Side-chain changes in an antibody Fv designed against a Solimonas DUF1508 protein

The starting design was an antibody Fv modelled against a DUF1508 domain-containing protein from Solimonas. Its heavy chain sat mainly on the end of a target helix and the following loop, while its light chain lay along that helix and reached a patch near the C-terminus. All structures and outcomes here were computed, and none was measured.

Target sequence: MAKANYFIRVIHKGREKDYFDFWRRNSTTNAAGEQLNADLVGFEVTQSGNDADDAIASVRRKHAGLQIDTQSVRVDEAA

Starting design: VH: QITLKESGPTLVKPTQTLTLTCTFSGFSLDTEGTRISWIRQPPGKALEWLALIFWDDDKSNNPSLKSRLTVTKDTSKNQVVLTMTNMDPVDTATYYCARSFGFISLAYWGQGTLVTVSS VL: DIQMTQSPSSLSTSVGDRVTITCRASQGVIYAVAWYQQKPGKAPKLLIYEATNLLSGVASRFSGSGSGTDFTFTISSLQPEDVATYFCQQEWTKHWTFGQGTKLEIK

Computed backbone of the complex, before any changes:
Amino acid sequence: MAKANYFIRVIHKGREKDYFDFWRRNSTTNAAGEQLNADLVGFEVTQSGNDADDAIASVRRKHAGLQIDTQSVRVDEAA
Amino acid sequence: QITLKESGPTLVKPTQTLTLTCTFSGFSLDTEGTRISWIRQPPGKALEWLALIFWDDDKSNNPSLKSRLTVTKDTSKNQVVLTMTNMDPVDTATYYCARSFGFISLAYWGQGTLVTVSS
Amino acid sequence: DIQMTQSPSSLSTSVGDRVTITCRASQGVIYAVAWYQQKPGKAPKLLIYEATNLLSGVASRFSGSGSGTDFTFTISSLQPEDVATYFCQQEWTKHWTFGQGTKLEIK
Repeated sequence: MAKANYFIRVIHKGREKDYFDFWRRNSTTNAAGEQLNADLVGFEVTQSGNDADDAIASVRRKHAGLQIDTQSVRVDEAA
Repeated sequence: QITLKESGPTLVKPTQTLTLTCTFSGFSLDTEGTRISWIRQPPGKALEWLALIFWDDDKSNNPSLKSRLTVTKDTSKNQVVLTMTNMDPVDTATYYCARSFGFISLAYWGQGTLVTVSS
Repeated sequence: DIQMTQSPSSLSTSVGDRVTITCRASQGVIYAVAWYQQKPGKAPKLLIYEATNLLSGVASRFSGSGSGTDFTFTISSLQPEDVATYFCQQEWTKHWTFGQGTKLEIK
């Protein structure tokens, strides 16, 4: 299979609950009253790979110790 | 006092469309953090999640059934409606609506309604 | 989708015993797991949310632990009224999935 680019969300260290609340519960604030947004809870990378699993493995190596949202992975069909 | 109640037909013929209404009280679906879910359970079997509707009208349907399911809300009537097309005998189950709020999972459930799909 | 696999499928033990039920997620769900109790003819009852949080009004003999893919539900001392089927559920994704259930009986 030819290589493709994948969009993958990585969770900021210590923001795992906030990430879940924001992306899975559509919450705009956390329990402490902090305003949530996509940049606060994590960041998106573009990663080349042979498939989604290959791209995820590369992101894990580059961002060791951070959680990856494997359900966020999308292929960049324009590339 | 939060309550939910499922209503609709209890007997449906194969290929027909099922429409179930969840009528609730004690909360508004428009309140941030509010979610209503539909879950079914065939007799003697595991729970199966069907659909989820959020206060902001975001929705999620079970991908194995997604082309068959439609969920809509009417906040002024305190109702959520599930429509499921092309019913089959394997869809015979008790159907529940349930509510989750904020950080808490499904704490409030209706009593459930048994829907039998039979010729 | 994320599959939730419960173990054991059924369990028969004595009043006063410690009961342990496990749930394994096919992918990491961090801590977005709930546990439900269901008695015959009744709707499920939420006991634990976010893996470890006991819902208000639920008996303290119930507890949950785990993170990532491996989760455990414990009854510290089984009571007769705890005879039920127990389900785990992940809500890490918006495509929720339940475990297949664990039927708990008393010898």

Numbering is sequential along each chain. Antibody residues are marked heavy or light, and unmarked residues belong to the target.

The first mutant, heavy Arg35→Lys, altered a CDR-H1 residue that lay against Arg25 despite their shared positive charge. It scored far below the starting design. No reliable pose emerged, but the result suggested that charge alone could not replace arginine's flat guanidinium group.

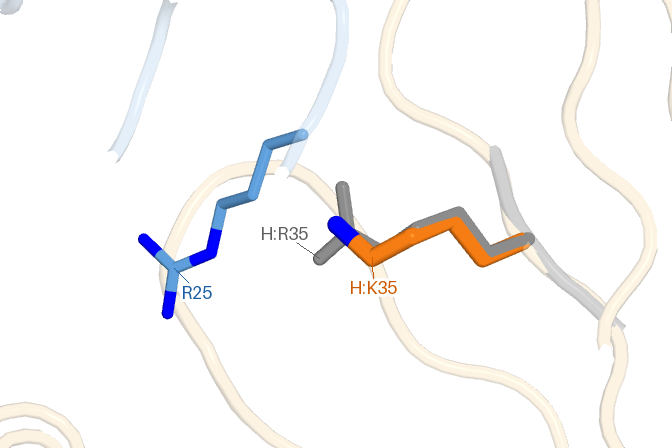
Heavy Arg35→Lys overlaid on the earlier pose, with the old side chain in gray, the new one in orange and target Arg25 in blue. These views use one predicted model apiece and draw its polar contacts as dashes; some don't hold up in repeat predictions, and the text doesn't count them.

Heavy Trp55→His reduced a CDR-H2 ring that rested on Arg25 and Asn26. The change was predicted to be harmless but brought no gain, so tryptophan stayed. Histidine touched only Asn26, implying that this position's contact with Arg25 was dispensable.

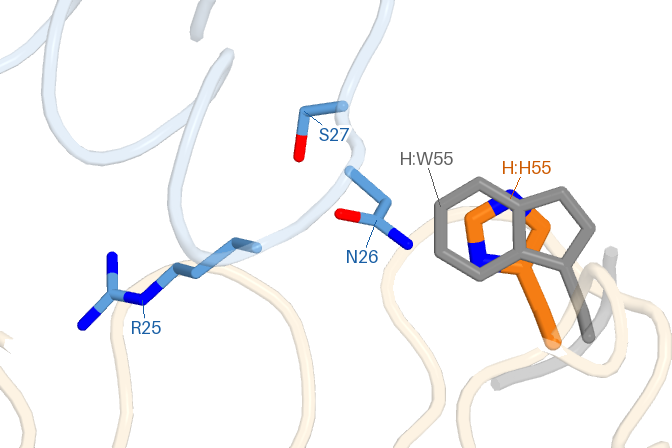
Heavy Trp55→His with target Arg25, Asn26 and Ser27.

Next door, heavy Asp56→Leu replaced a hydrogen-bond partner of Asn26. This mutant was predicted to bind worse and could not be placed with confidence. Leucine's side chain cannot hydrogen-bond to an amide, which probably explained the loss.

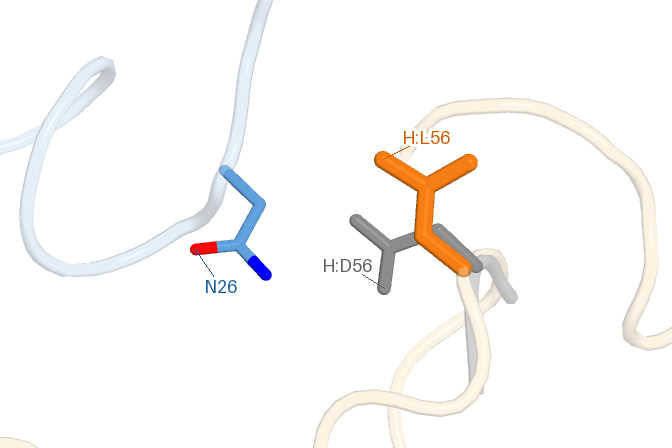
Heavy Asp56→Leu overlaid on the earlier pose, beside target Asn26.

Heavy Arg35→Gln put a neutral residue in place of the positive charge next to Arg25. It scored far below the starting design. Its pose was uncertain, but any relief from repulsion apparently counted for less than arginine's packing.

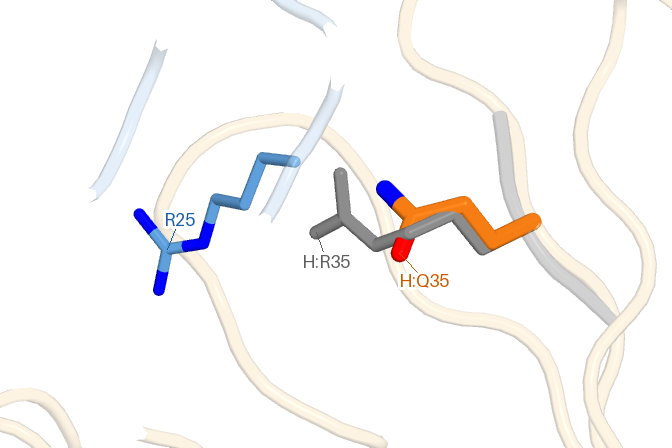
Heavy Arg35→Gln overlaid on the earlier pose, beside target Arg25.

In CDR-L3, light Trp92→Tyr changed a residue that contacted Ile11, Tyr19, Phe20 and Asp69 and hydrogen-bonded through its backbone to Arg24. Predicted binding was far worse, with no dependable pose. The smaller ring probably could not cover the broad, partly hydrophobic surface spanned by the indole.

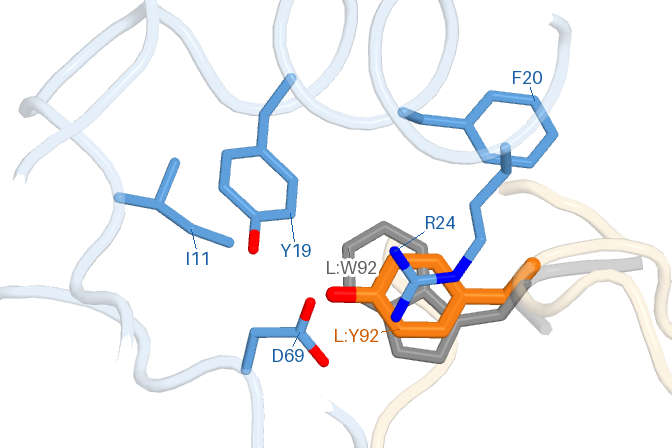
Light Trp92→Tyr overlaid on the earlier pose, among target Ile11, Tyr19, Phe20, Arg24 and Asp69.

Light Glu91→Asp shortened an acid that leaned on Phe20 and formed a salt bridge with Arg25. The change was predicted to be harmful. The new contacts were uncertain, though aspartate may have lacked the reach to pair well with Arg25.

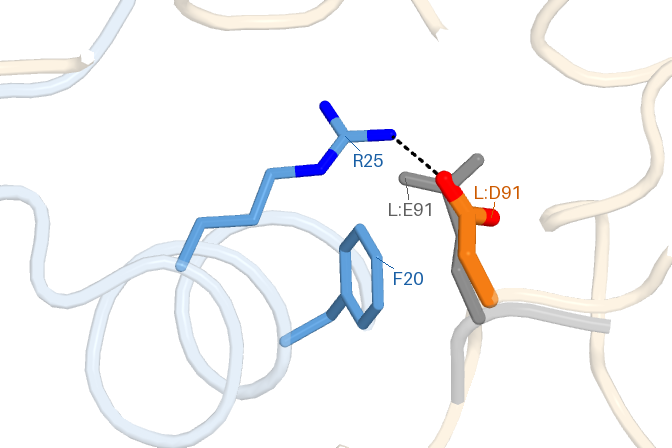
Light Glu91→Asp with target Phe20 and Arg25.

Heavy Asp58→Gln altered another CDR-H2 residue hydrogen-bonded to Asn26. It scored below the starting design and gave no trustworthy pose. Since glutamine can also form hydrogen bonds, aspartate's shorter length or its charge seemed to matter.

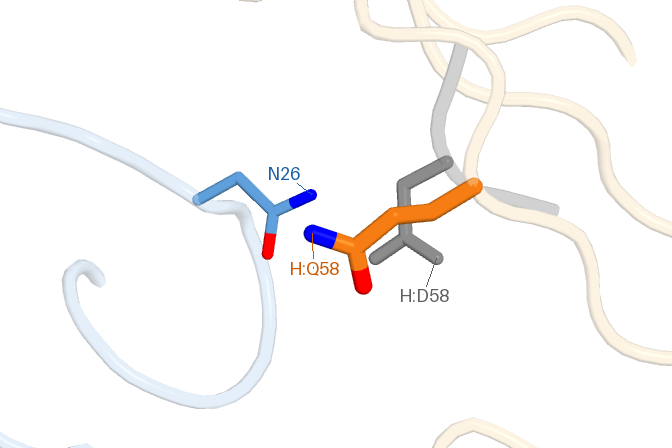
Heavy Asp58→Gln with target Asn26.

Light Tyr31→Phe removed the hydroxyl from a CDR-L1 ring lying against Glu16 and Lys17. The mutant was predicted to bind better and became the best design so far. Phenylalanine kept those contacts and also met Phe20, suggesting that a wholly nonpolar ring settled more readily against this face of the helix.

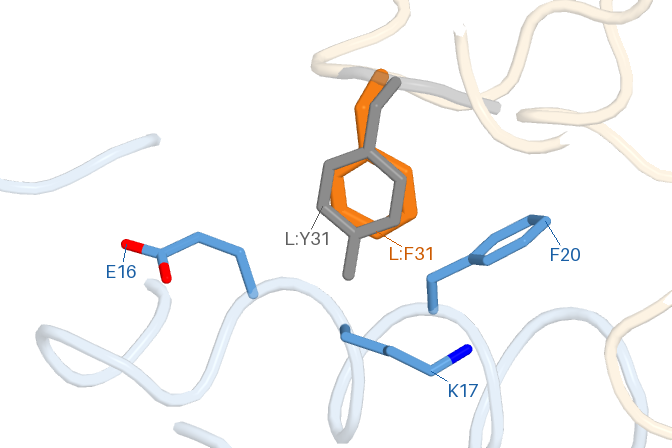
Light Tyr31→Phe with target Glu16, Lys17 and Phe20.

On that background, heavy Phe54→Gln exchanged a ring that packed against Arg25 and Asn26 for a flexible polar side chain. It scored far below the best design so far. The complex could not be modelled with confidence, but the ring had probably given those target residues a firm surface to rest on.

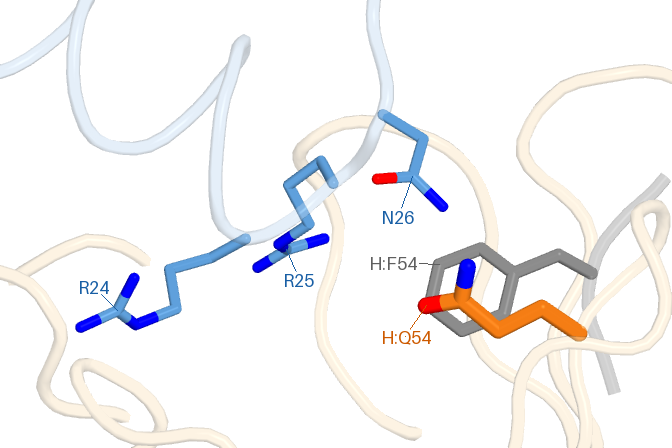
Heavy Phe54→Gln with target Arg24, Arg25 and Asn26.

Heavy Arg35→Gln, replacing the arginine beside Arg25, was then tried with light Phe31 present. It was again predicted to be very harmful. Glutamine made no consistent contact with the target, heavy Glu32 stopped packing against Thr28, and light Glu50 lost its salt bridge to Arg25. The arginine thus appeared to help organize the surrounding interface.

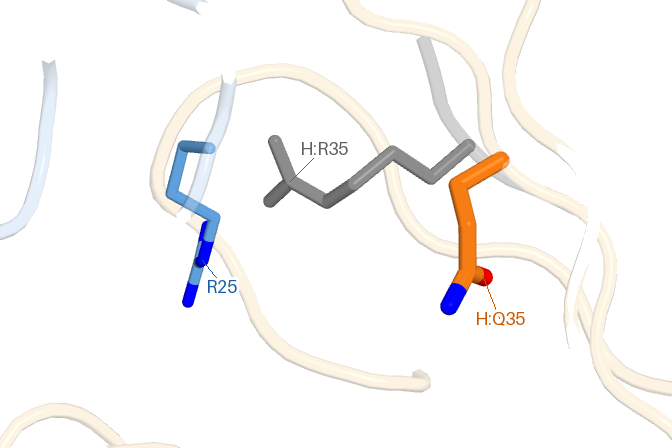
Heavy Arg35→Gln with target Arg25.

Heavy Phe103→Ser removed a CDR-H3 ring that by now touched Lys17, Asp21 and Ala31, at a position whose backbone hydrogen-bonded to Arg25. This mutant was predicted to bind far better, and the change was carried forward with light Phe31. Serine preserved the backbone bond and added a hydrogen bond to Lys17, although heavy Glu32 no longer packed against Thr28. A small polar residue probably suited this charged patch better than a bulky hydrophobic one.

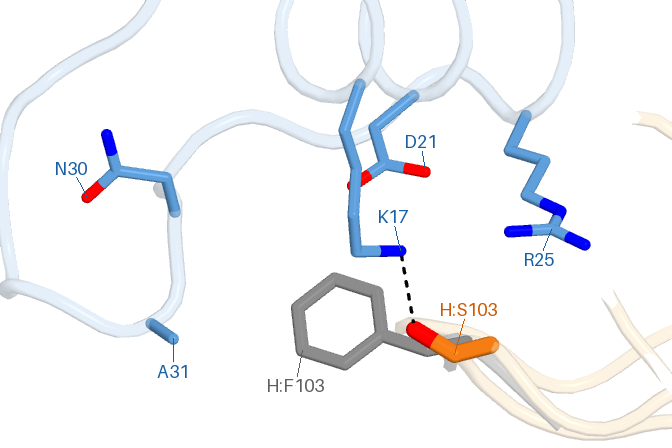
Heavy Phe103→Ser with target Lys17, Asp21, Arg25, Asn30 and Ala31.

Light Lys94→Gln changed a CDR-L3 residue that lay along Arg24 and hydrogen-bonded to Asn26. It scored far below the best design so far. Glutamine only grazed Arg24 and missed the bond to Asn26, while light Glu91 lost contact with Phe20. Lysine's length and terminal amine were probably both useful.

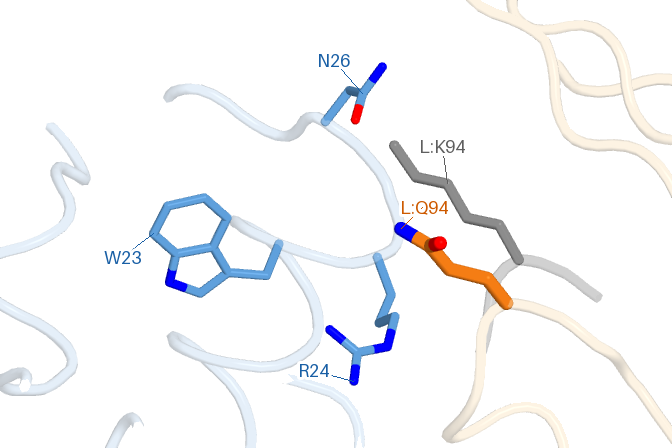
Light Lys94→Gln with target Trp23, Arg24 and Asn26.

Heavy Arg35→Glu reversed the charge of the residue packed against Arg25. The mutant was predicted to bind far worse. Glutamate did form a salt bridge with Arg25, but Arg25 lost its bridge to light Glu50 and its hydrogen bond to the backbone of heavy Ser103. The new pairing may have drawn it away from better partners, consistent with heavy Arg35 holding it in position.

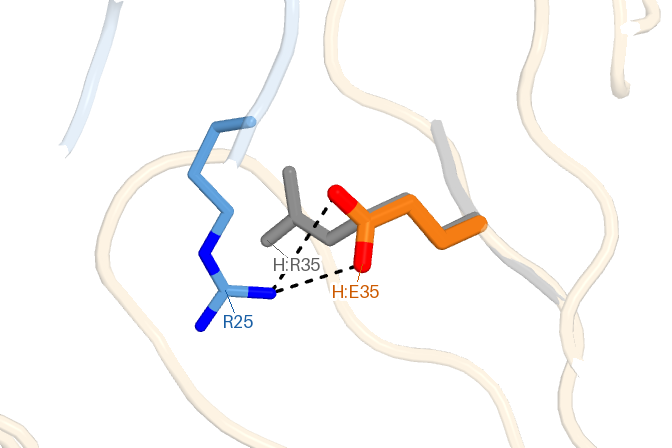
Heavy Arg35→Glu with target Arg25.

Heavy Gly102→Tyr added a large ring at a CDR-H3 position that only brushed Arg25. The change was predicted to be harmful, even though the backbone gained a hydrogen bond to Arg25. The contacts did not explain this, and the loop may simply have needed glycine's flexibility or small size.

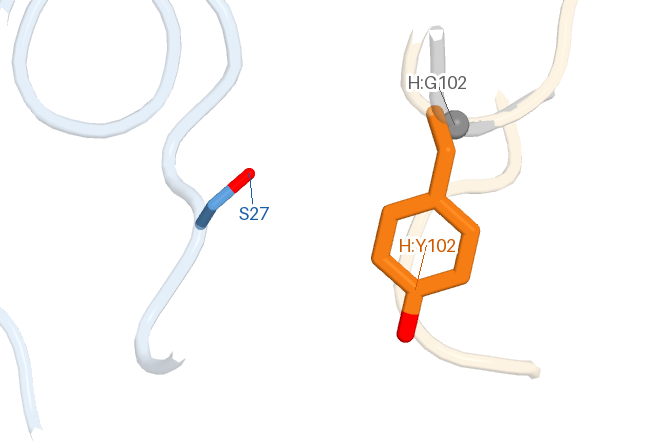
Heavy Gly102→Tyr with target Ser27.

Light Ile30→Leu moved the branch point of a CDR-L1 side chain then touching Glu16 and Gln67. It scored above the best design so far and was kept. Leucine touched the same residues, so the contacts offered no explanation, although a subtly better fit was plausible.

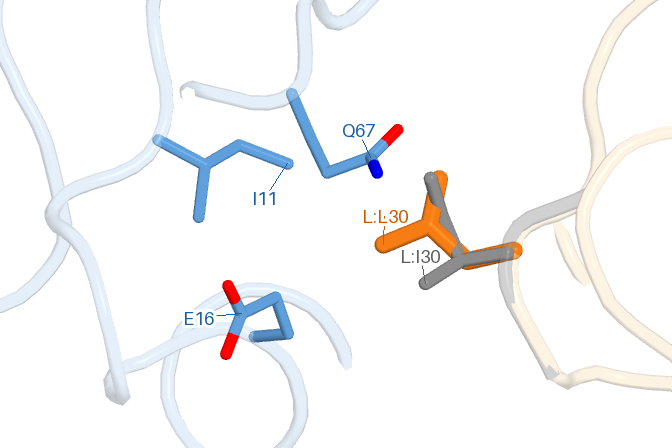
Light Ile30→Leu with target Ile11, Glu16 and Gln67.

Light Lys94→Phe put an aromatic ring in place of the lysine that contacted Arg24 and bonded to Asn26. Predicted binding was far worse. The ring still lay against Arg24 but could not make the hydrogen bond, and packing was lost between light Ile2 and Gln71, light Leu30 and Glu16, and light Glu50 and Lys17. As with glutamine, losing the link to Asn26 was a likely cause.

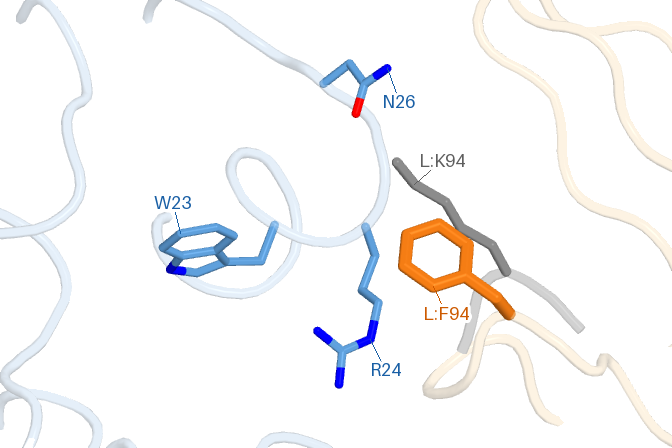
Light Lys94→Phe with target Trp23, Arg24 and Asn26.

The best design overall carried light Tyr31→Phe + heavy Phe103→Ser + light Ile30→Leu. It was predicted to bind far better than the starting design, and its interface was modelled with confidence.

Final design: VH: QITLKESGPTLVKPTQTLTLTCTFSGFSLDTEGTRISWIRQPPGKALEWLALIFWDDDKSNNPSLKSRLTVTKDTSKNQVVLTMTNMDPVDTATYYCARSFGSISLAYWGQGTLVTVSS VL: DIQMTQSPSSLSTSVGDRVTITCRASQGVLFAVAWYQQKPGKAPKLLIYEATNLLSGVASRFSGSGSGTDFTFTISSLQPEDVATYFCQQEWTKHWTFGQGTKLEIK

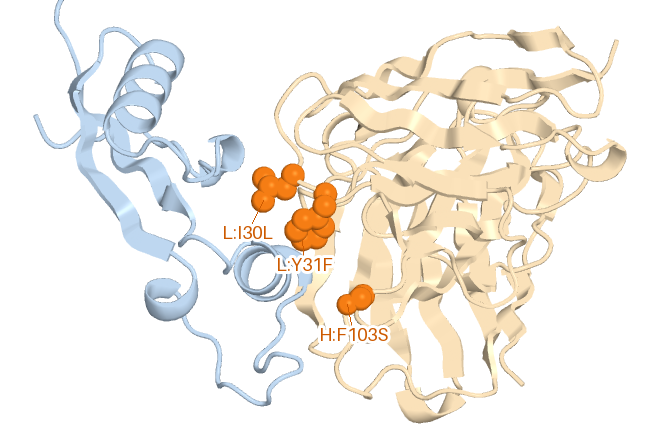
The final complex, with the target in pale blue, the antibody in pale orange and the side chains that differ from the start as orange spheres.

Taken together, the predictions favored a binder that closely surrounded Arg25 and Asn26. Arg25 was best served by packing from heavy Arg35 and heavy Phe54, salt bridges from light Glu50 and light Glu91, and a backbone hydrogen bond from heavy Ser103. Asn26 favored short acids at heavy 56 and 58 and lysine at light 94, while heavy 55 accepted either tryptophan or histidine. Along the helix, the preferred residues were tryptophan at light 92 and phenylalanine at light 31 against Phe20, leucine at light 30 against Glu16, and a small polar serine at heavy 103 beside Lys17.

The predictions argued against shrinking light Trp92 or light Glu91, removing the ring of heavy Phe54, placing a bulky residue at heavy 102, or exchanging the hydrogen-bond partners of Asn26. They also favored leaving the apparent charge clash at heavy Arg35 alone, since lysine, glutamine and glutamate all scored far below arginine there.